Scientist: The target is a phage tail assembly protein from Pseudomonadota: MSKQATAEVELDSPIKRDGGDVTTLTLRKPMSGELRGLSLADLLNLEVDAITRVLPRISTPVLTEQEARNMDPADLVACGGEISSFLLPKRLKG

The starting antibody Fv, with each chain numbered sequentially, is: VH: QVHLVQSGSELKKPGASVKVSCKASGYSLDDLLIKWVRQAPGQGLEWMGWILPILNLPAYAQGFTGRFVFSLDTSVDTAFLEISSLKTEDTGIYYCATIYIDDDDDDDDDGEVVDVWGRGTLVTVSS VL: QSVLTQPPSASGTPGQSVNISCSGSSSNIRHLYVYWYQQLPGTAPKLLIYRDNKRPSGVPDRFSGSKSDTSASLAISGLRSEDEADYYCATSPKTGIYTLFGGGTKLTVL

Modelled complex:
């Protein structure tokens, strides 16, 4: 099995958890099954609803839907940027 | 190597429509991502959105989701911006642009970034 | 959503150095790429700096970019009269798809 592409996002606003705050998310490139019910256009356009729905499917540690909906907007945009980057050919990412 | 050739100036009355063209040469339009940028007279640059030709997939910045339509004719490598129900505040220069990496084989340095802008199309909306 | 703030004007004399700042209304731009464009009078913008601090081929090394967590700066050394132009910062996620422009800085070389 090929190694999936991943990206790290260091959070500006750590996510609070009983066992210690989450300060970094590792995101993996979504596969077609993980995009089910989501629009590629919405993800490439950084639509908040699309990002918050895909994050629980691809993050480590695994986020809850509530945690994703409650993320600091700047951190959400950072995650959305990494997700969009997985979806475009390298030559288009000037 | 890529060139973006835009159509000429337009003078329109309020309520009319305009269609600005952006013809790509030196590269297939399918291999590009086309951005649209507006500049009102004496003002700064304003992002309008983009179109990804290989998927025929437009996206619009906030404020440009109504009267503005991006489209393509890939048979002649041309992207279009159509503005309907023109208003005087639509007066400005409209640019198409693309940015891409001109990658060398097996180069870890990602190749060179190429930034290309059309010369702009002046649209004047006046009663 | 966010606003990029640039000083509306800057000035210098030939041979001097100037810095043009770019700051976001949000607290942090460290997750974004910063681009700088030069627009000479009557012409289309031209890319000077991409991905915070890199120059395209053909841009002299007297143009340089830097970025902190909350702001970015374009430095121009060895000012020349032909550097008189409008300068725009822009931010984008790593894709380059979404671009938010600063309001622009008019540079005068006296």
């Amino acid at each position: 099995m090929s190694k999936q592409a991943t990206a790290e996002v260091e959070l500006d606003s750590p996510i609070k958890r009983d066992g210690g705050d989450v300060t970094t998310l590792t995101l993996r490139k979504p596969m077609s099954g993980e995009l089910r019910g989501l629009s590629l256009a919405d993800l490439l356009n950084l639509e908040v609803d699309a990002i918050t729905r895909v994050l629980p499917r691809i993050s480590t540690p695994v986020l809850t839907e509530q945690e994703a909906r409650n993320m600091d907007p700047a951190d959400l945009v950072a995650c959305g940027g990494e997700i969009s980057s997985f979806l475009l050919p390298k030559r288009l990412k000037g | 190597q890529v060139h973006l050739v835009q159509s000429g100036s337009e003078l329109k009355k309020p309520g009319a429509s305009v269609k600005v063209s952006c013809k790509a040469s030196g590269y297939s339009l399918d291999d590009l991502l086309i951005k649209w940028v507006r500049q009102a007279p004496g003002q700064g640059l304003e992002w309008m959105g983009w179109i990804l030709p290989i998927l025929n997939l437009p996206a619009y910045a906030q404020g440009f989701t109504g009267r503005f339509v991006f489209s393509l004719d890939t048979s002649v490598d041309t992207a279009f911006l159509e503005i309907s129900s023109l208003k005087t505040e639509d007066t400005g220069i409209y640019y198409c642009a693309t940015i891409y990496i001109d990658d060398d084989d097996d180069d870890d340095d990602d190749g060179e970034v190429v930034d290309v802008w059309g010369r702009g199309t002046l649209v004047t909306v006046s009663s | 959503q966010s606003v990029l703030t640039q000083p509306p004007s800057a000035s210098g004399t030939p041979g001097q150095s100037v810095n043009i700042s770019c700051s976001g209304s949000s607290s942090n731009i460290r997750h974004l790429y910063v681009y700088w464009y030069q627009q000479l009078p009557g012409t289309a913008p031209k890319l000077l700096i991409y991905r915070d601090n890199k120059r395209p081929s053909g841009v002299p090394d007297r143009f340089s970019g830097s970025k902190s967590d909350t702001s970015a700066s374009l430095a121009i050394s060895g000012l020349r009269s032909e550097d008189e132009a409008d300068y725009y910062c822009a931010t984008s996620p790593k894709t380059g798809i979404y671009t938010l422009f600063g309001g622009g800085t008019k540079l005068t070389v006296l």

Colleague: All structures and binding changes here are computed predictions, not observations.

Scientist: What does heavy-chain Leu57 to Thr do in CDR-H2?

Colleague: It scores level with the starting design, which remains the incumbent. Threonine rests against target Ala41 as leucine does, so a smaller side chain seems sufficient.

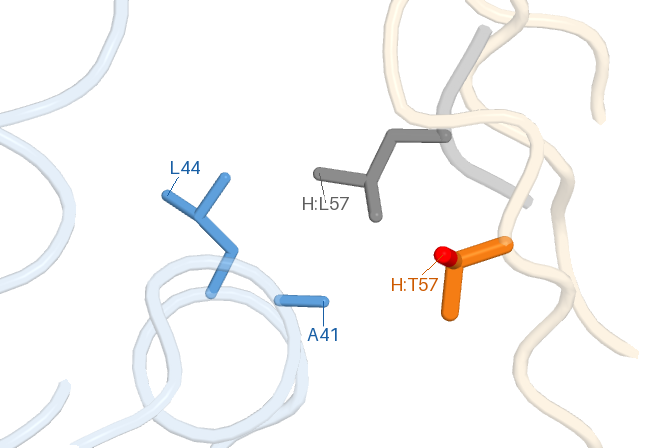
Heavy-chain Leu57 to Thr near target Ala41 and Leu44, with the old side chain gray, the new one orange and target residues blue. These views use one predicted model apiece and draw its polar contacts as dashes; the text goes by what most predictions agree on, which may be fewer bonds.

Scientist: And light-chain His31 to Tyr, in CDR-L1?

Colleague: That is predicted to impair binding. Tyrosine keeps histidine's contacts with target Asp12 and Ala78 and adds Ala74, but loses the hydrogen bond to the Glu10 backbone. Light-chain Asn28 also releases target Asp12. The larger ring may fit this loop poorly.

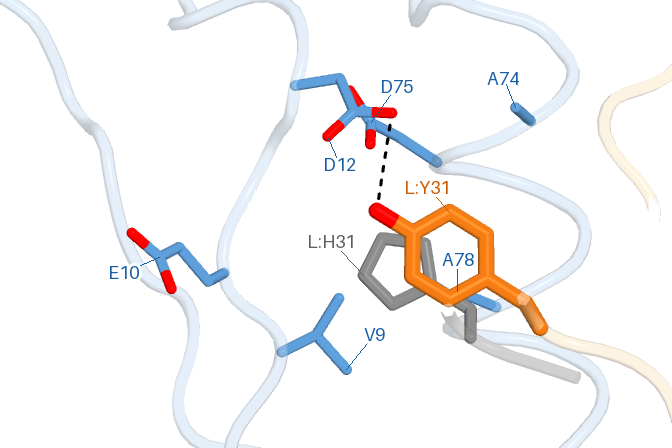
Light-chain His31 to Tyr, with target Glu10, Asp12, Ala74 and Ala78.

Scientist: How about heavy-chain Leu57 to Met with light-chain Arg51 to Tyr, in CDR-L2?

Colleague: The pair underperforms in silico. Methionine shifts from target Ala41 to Leu40, while tyrosine keeps arginine's bond to the target Lys93 backbone and adds contact with Gly94. Light-chain bonds to target Glu10 and Asp12 are lost elsewhere, but neither mutation can be singled out.

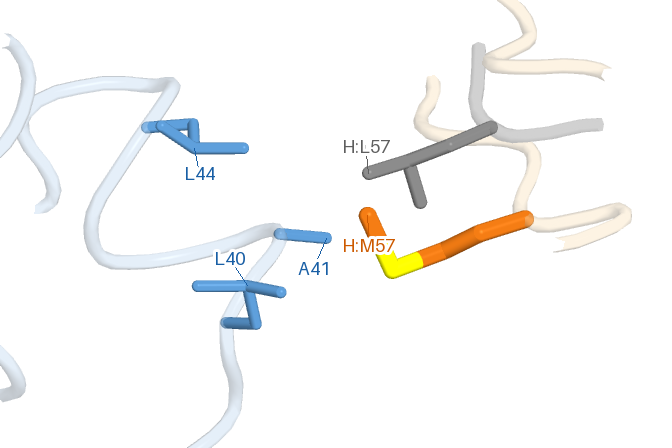
Heavy-chain Leu57 to Met, with target Leu40, Ala41 and Leu44.

Scientist: What about heavy-chain Ala59 to Ser, in CDR-H2, with light-chain His31 to Leu?

Colleague: This candidate roughly ties the incumbent and is not kept. Serine turns a packing contact with target Asn45 into a hydrogen bond. Leucine gives up histidine's bonds to target Glu10 and Asp12 and leans on Ala74 and Val77. Gains and losses may cancel.

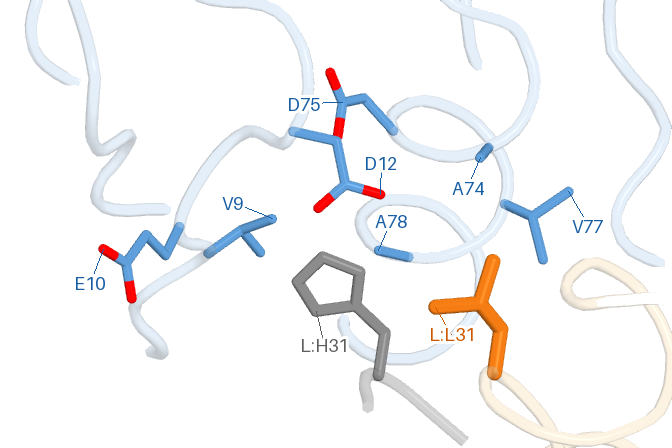
Light-chain His31 to Leu, with target Glu10, Asp12, Ala74 and Val77.

Scientist: Suppose heavy-chain Asp31 to Pro, in CDR-H1, accompanies heavy-chain Leu57 to Phe.

Colleague: That scores far below the incumbent, with no reliable binding geometry. The original residues contact target Arg91 and Ala41, respectively. Proline could distort its loop, or phenylalanine could crowd the target helix, but both are guesses.

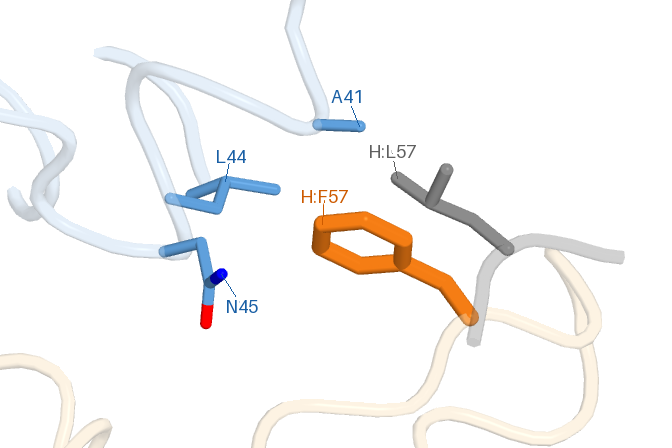
Heavy-chain Leu57 to Phe, with target Ala41, Leu44 and Asn45.

Scientist: And heavy-chain Tyr100 to Phe, in CDR-H3, with light-chain Asn28 to Tyr and His31 to Asn, in CDR-L1?

Colleague: They are predicted to impair binding severely, and the antibody's placement becomes uncertain. Tyr100 only grazes target Arg91, whereas both light-chain residues hydrogen-bond to target Asp12. Replacing them together is a plausible cause.

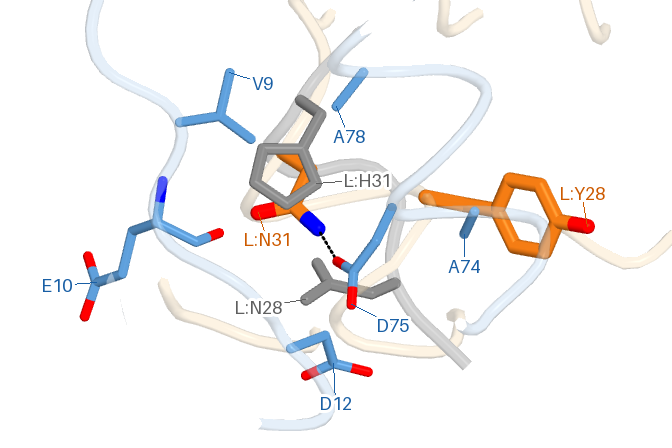
Light-chain His31 to Asn and Asn28 to Tyr, with target Glu10 and Asp12.

Scientist: How does light-chain Ile97 to Tyr fare in CDR-L3?

Colleague: It underperforms in silico. Both side chains lie against target Leu44 and Leu88, but light-chain Asn28 and His31 lose bonds to target Asp12 and Glu10, respectively. The bulkier ring may nudge the interface out of alignment.

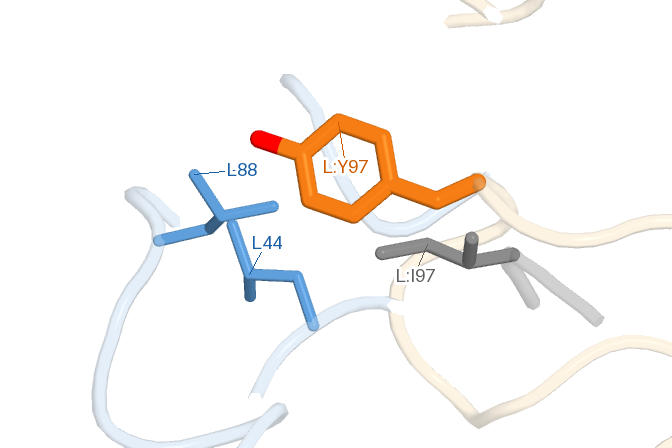
Light-chain Ile97 to Tyr, with target Leu44 and Leu88.

Scientist: What of heavy-chain Asp30 to Asn, in CDR-H1, with light-chain His31 to Arg and framework Tyr50 to Glu?

Colleague: This candidate scores above the incumbent and replaces it. Arginine keeps the bond to the target Glu10 backbone, adds one to Ala74's, and forms salt bridges with Asp12 and Asp75. Its long, positive side chain suits that acidic patch. Heavy-chain Asn30 just brushes target Arg91, and light-chain Glu50 loses tyrosine's faint contact with target Gly94. Arginine is the likeliest contributor, though it is not isolated.

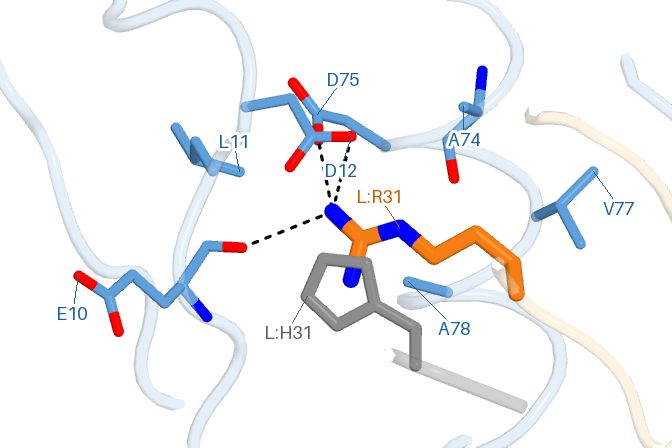
Light-chain His31 to Arg, with target Glu10, Asp12, Ala74 and Asp75.

Scientist: What follows from light-chain Ser27 to Asp, in CDR-L1, with Lys94 to Arg and Thr95 to Pro, in CDR-L3?

Colleague: The trio scores below the new incumbent. Aspartate sits more firmly on target Ala74 and Val77. Arginine retains the salt bridge to target Glu82 and bonds to Ser85, but loses a backbone bond to Gly94. Proline leaves threonine's place on target Ser84, Ser85 and Leu88 for Gly94, and abandoning that helical surface may be costly.

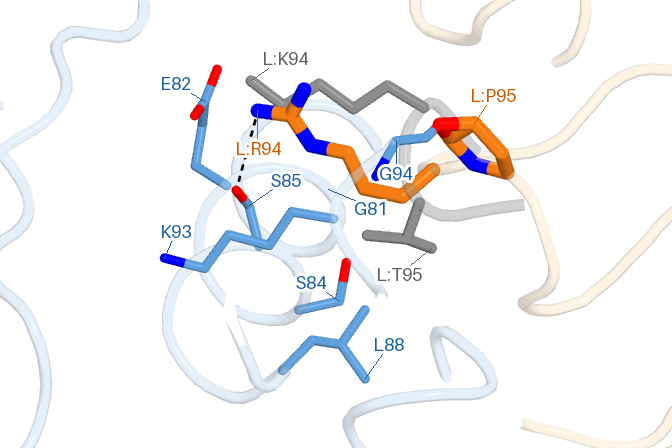
Light-chain Lys94 to Arg and Thr95 to Pro, with target Glu82, Ser84, Ser85, Leu88 and Gly94.

Scientist: And heavy-chain Asp31 to Glu?

Colleague: Predicted binding is essentially unchanged, so the incumbent stays. Aspartate has a salt bridge to target Arg91 here, while glutamate only skims Arg91 and Leu92. That bridge appears dispensable.

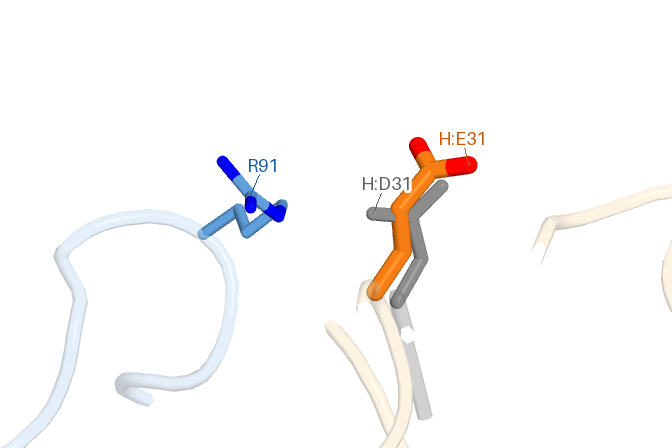
Heavy-chain Asp31 to Glu, with target Arg91.

Scientist: How about light-chain Ser27 to Trp, Arg31 to Val and, in CDR-L3, Tyr98 to Asp?

Colleague: They underperform badly in silico, and the antibody shifts position. Tryptophan and valine settle on target Pro73 and Val77, while aspartate keeps target Asn45 but loses Leu46. The salt bridges from light-chain Arg31, Arg30 and Lys94 vanish. Extra hydrophobic packing apparently cannot make up for such losses.

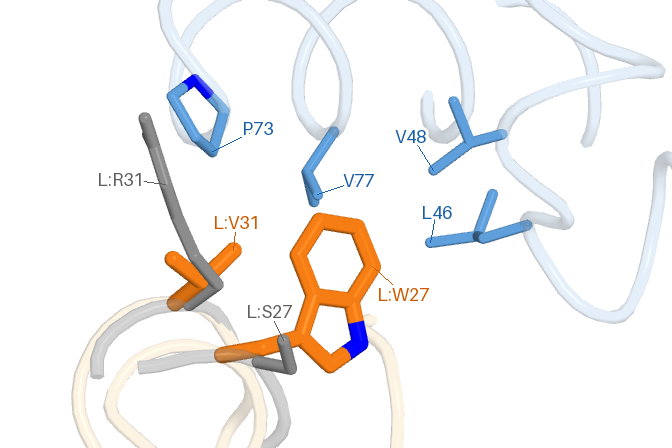
Light-chain Arg31 to Val and Ser27 to Trp near target Val48, Pro73 and Val77, with the old binder overlaid on the new pose.

Scientist: What does heavy-chain Ile101 to Arg do in CDR-H3?

Colleague: It is predicted to improve binding and becomes the incumbent. Isoleucine simply rests on target Gly94. Arginine lies along target Arg91, pairs with it backbone to backbone, and hydrogen-bonds to the Lys93 and Gly94 backbones. Reaching those backbone oxygens probably explains why a positive residue suits this basic stretch, even as light-chain Lys94 loses its bridge to target Glu82.

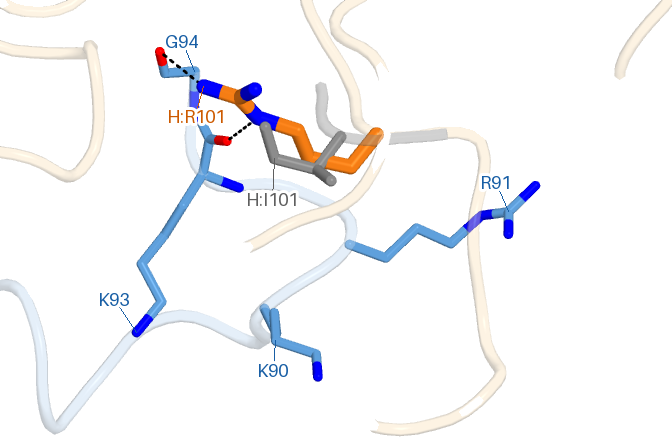
Heavy-chain Ile101 to Arg near target Arg91, Lys93 and Gly94, with the old binder overlaid on the new pose.

Scientist: And heavy-chain Leu32 to Phe, in CDR-H1, with Leu55 to Thr and Pro58 to Gln, in CDR-H2?

Colleague: They score about even with the incumbent and are dropped. The old residues only graze target Leu92, Leu40 and Ala41, respectively, and their replacements engage little or not at all. These positions look peripheral.

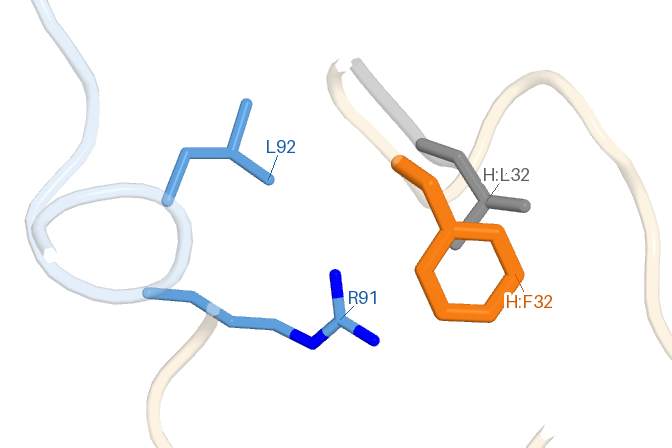
Heavy-chain Leu32 to Phe, with target Arg91 and Leu92.

Scientist: What about light-chain Leu32 to Tyr, in CDR-L1?

Colleague: That mutation scores far below the incumbent and yields no trustworthy complex. Leucine nestles against target Leu46 and Val77, a nonpolar spot that may be too tight for tyrosine's ring and hydroxyl.

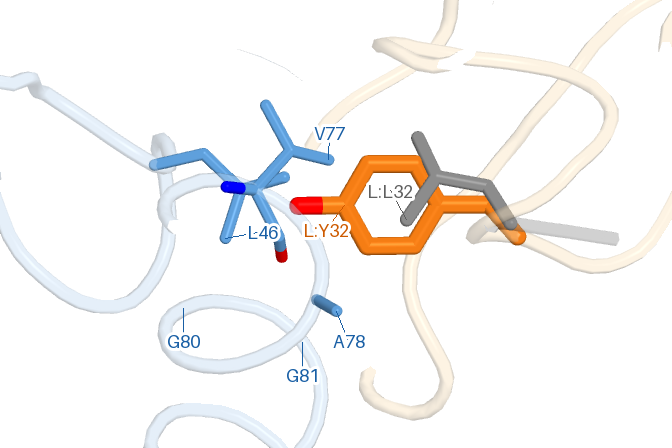
Light-chain Leu32 to Tyr near target Leu46 and Val77, with the variant overlaid on the earlier design's pose.

Scientist: Suppose heavy-chain Asp31 to Glu comes with light-chain Tyr98 to Val.

Colleague: This pair outperforms the incumbent in silico and is carried forward. Glu31 bonds to target Arg91 through its backbone, where aspartate now only skims Leu92. Valine keeps target Asn45 but gives up Leu46. Glutamate alone was neutral earlier, which hints at valine, but the background differs and the contacts offer no clear explanation.

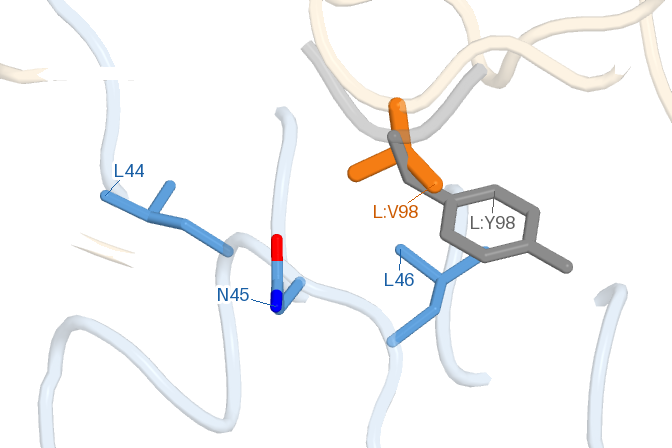
Light-chain Tyr98 to Val, with target Leu44, Asn45 and Leu46.

Scientist: And heavy-chain Asp108 to Arg, in CDR-H3?

Colleague: It makes no appreciable difference in silico and is not retained. Either residue has only marginal contact with target Lys90, so charge seems unimportant here.

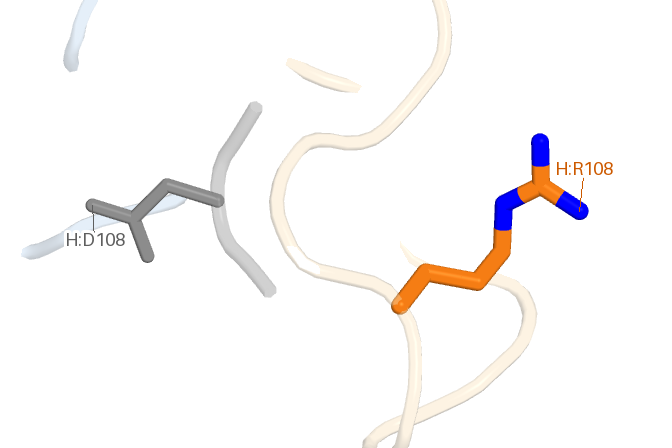
Heavy-chain Asp108 to Arg, with the old binder overlaid on the new pose and no target residue close enough to draw.

Scientist: What of heavy-chain Leu33 to Met, in CDR-H1, with light-chain Arg31 to His and Tyr35 to Leu, in CDR-L1?

Colleague: Together they are predicted to impair binding sharply. Methionine firms up contact with target Leu88. However, histidine trades the salt bridges to target Asp12 and Asp75 for a hydrogen bond to Asp12, and leucine loses tyrosine's hold on target Gly94. Weakening both anchors probably explains the drop.

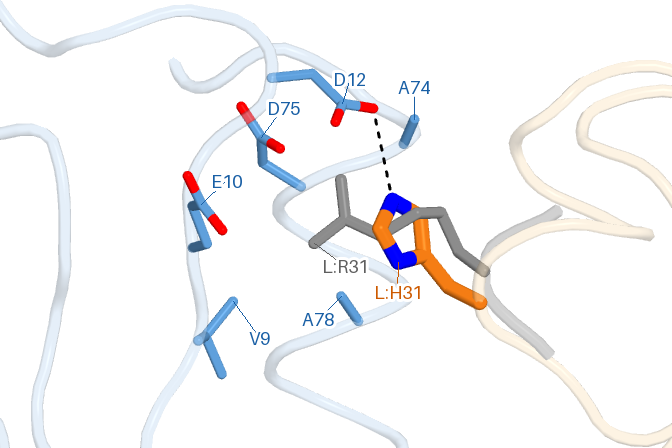
Light-chain Arg31 to His, with target Glu10, Asp12, Ala74 and Asp75.

Scientist: Which design is best overall?

Colleague: The incumbent carrying heavy-chain Asn30, Glu31 and Arg101 with light-chain Arg31, Glu50 and Val98. It scores far above the start and has a confidently predicted interface: VH: QVHLVQSGSELKKPGASVKVSCKASGYSLNELLIKWVRQAPGQGLEWMGWILPILNLPAYAQGFTGRFVFSLDTSVDTAFLEISSLKTEDTGIYYCATIYRDDDDDDDDDGEVVDVWGRGTLVTVSS VL: QSVLTQPPSASGTPGQSVNISCSGSSSNIRRLYVYWYQQLPGTAPKLLIERDNKRPSGVPDRFSGSKSDTSASLAISGLRSEDEADYYCATSPKTGIVTLFGGGTKLTVL

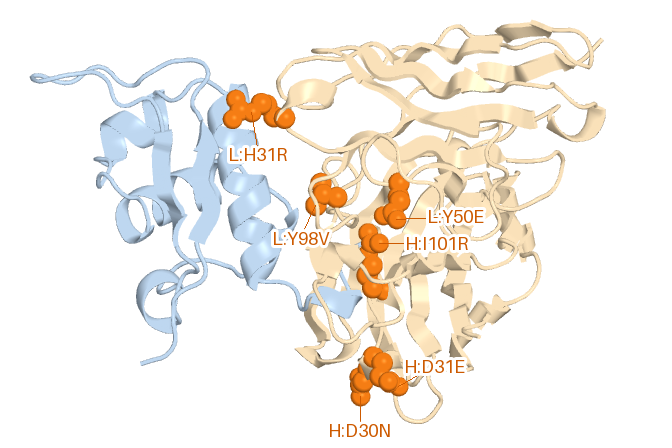
The final complex, with the target pale blue, the binder pale orange and side chains that differ from the start as orange spheres.

Scientist: So what does this target want from a binder?

Colleague: The predictions favor long, positive side chains at light-chain 30 and 31, facing the acidic patch of target Asp12 and Asp75. They also favor hydrogen-bond donors for the target backbone at Lys93 and Gly94, supplied by heavy-chain Arg101 and light-chain Tyr35. Heavy-chain Trp50 covers target Ala41, Leu44 and Asn45, while compact residues at light-chain 32, 95, 97 and 98 fit the neighboring surface around target Val77, Ser84, Leu88 and Asn45.

They disfavor tyrosine at light-chain 31, 32 or 97 and, less certainly because those mutations come in groups, proline at light-chain 95 or heavy-chain 31 and larger residues at heavy-chain 57. Changes at the fringe, such as heavy-chain 108, are predicted to do little.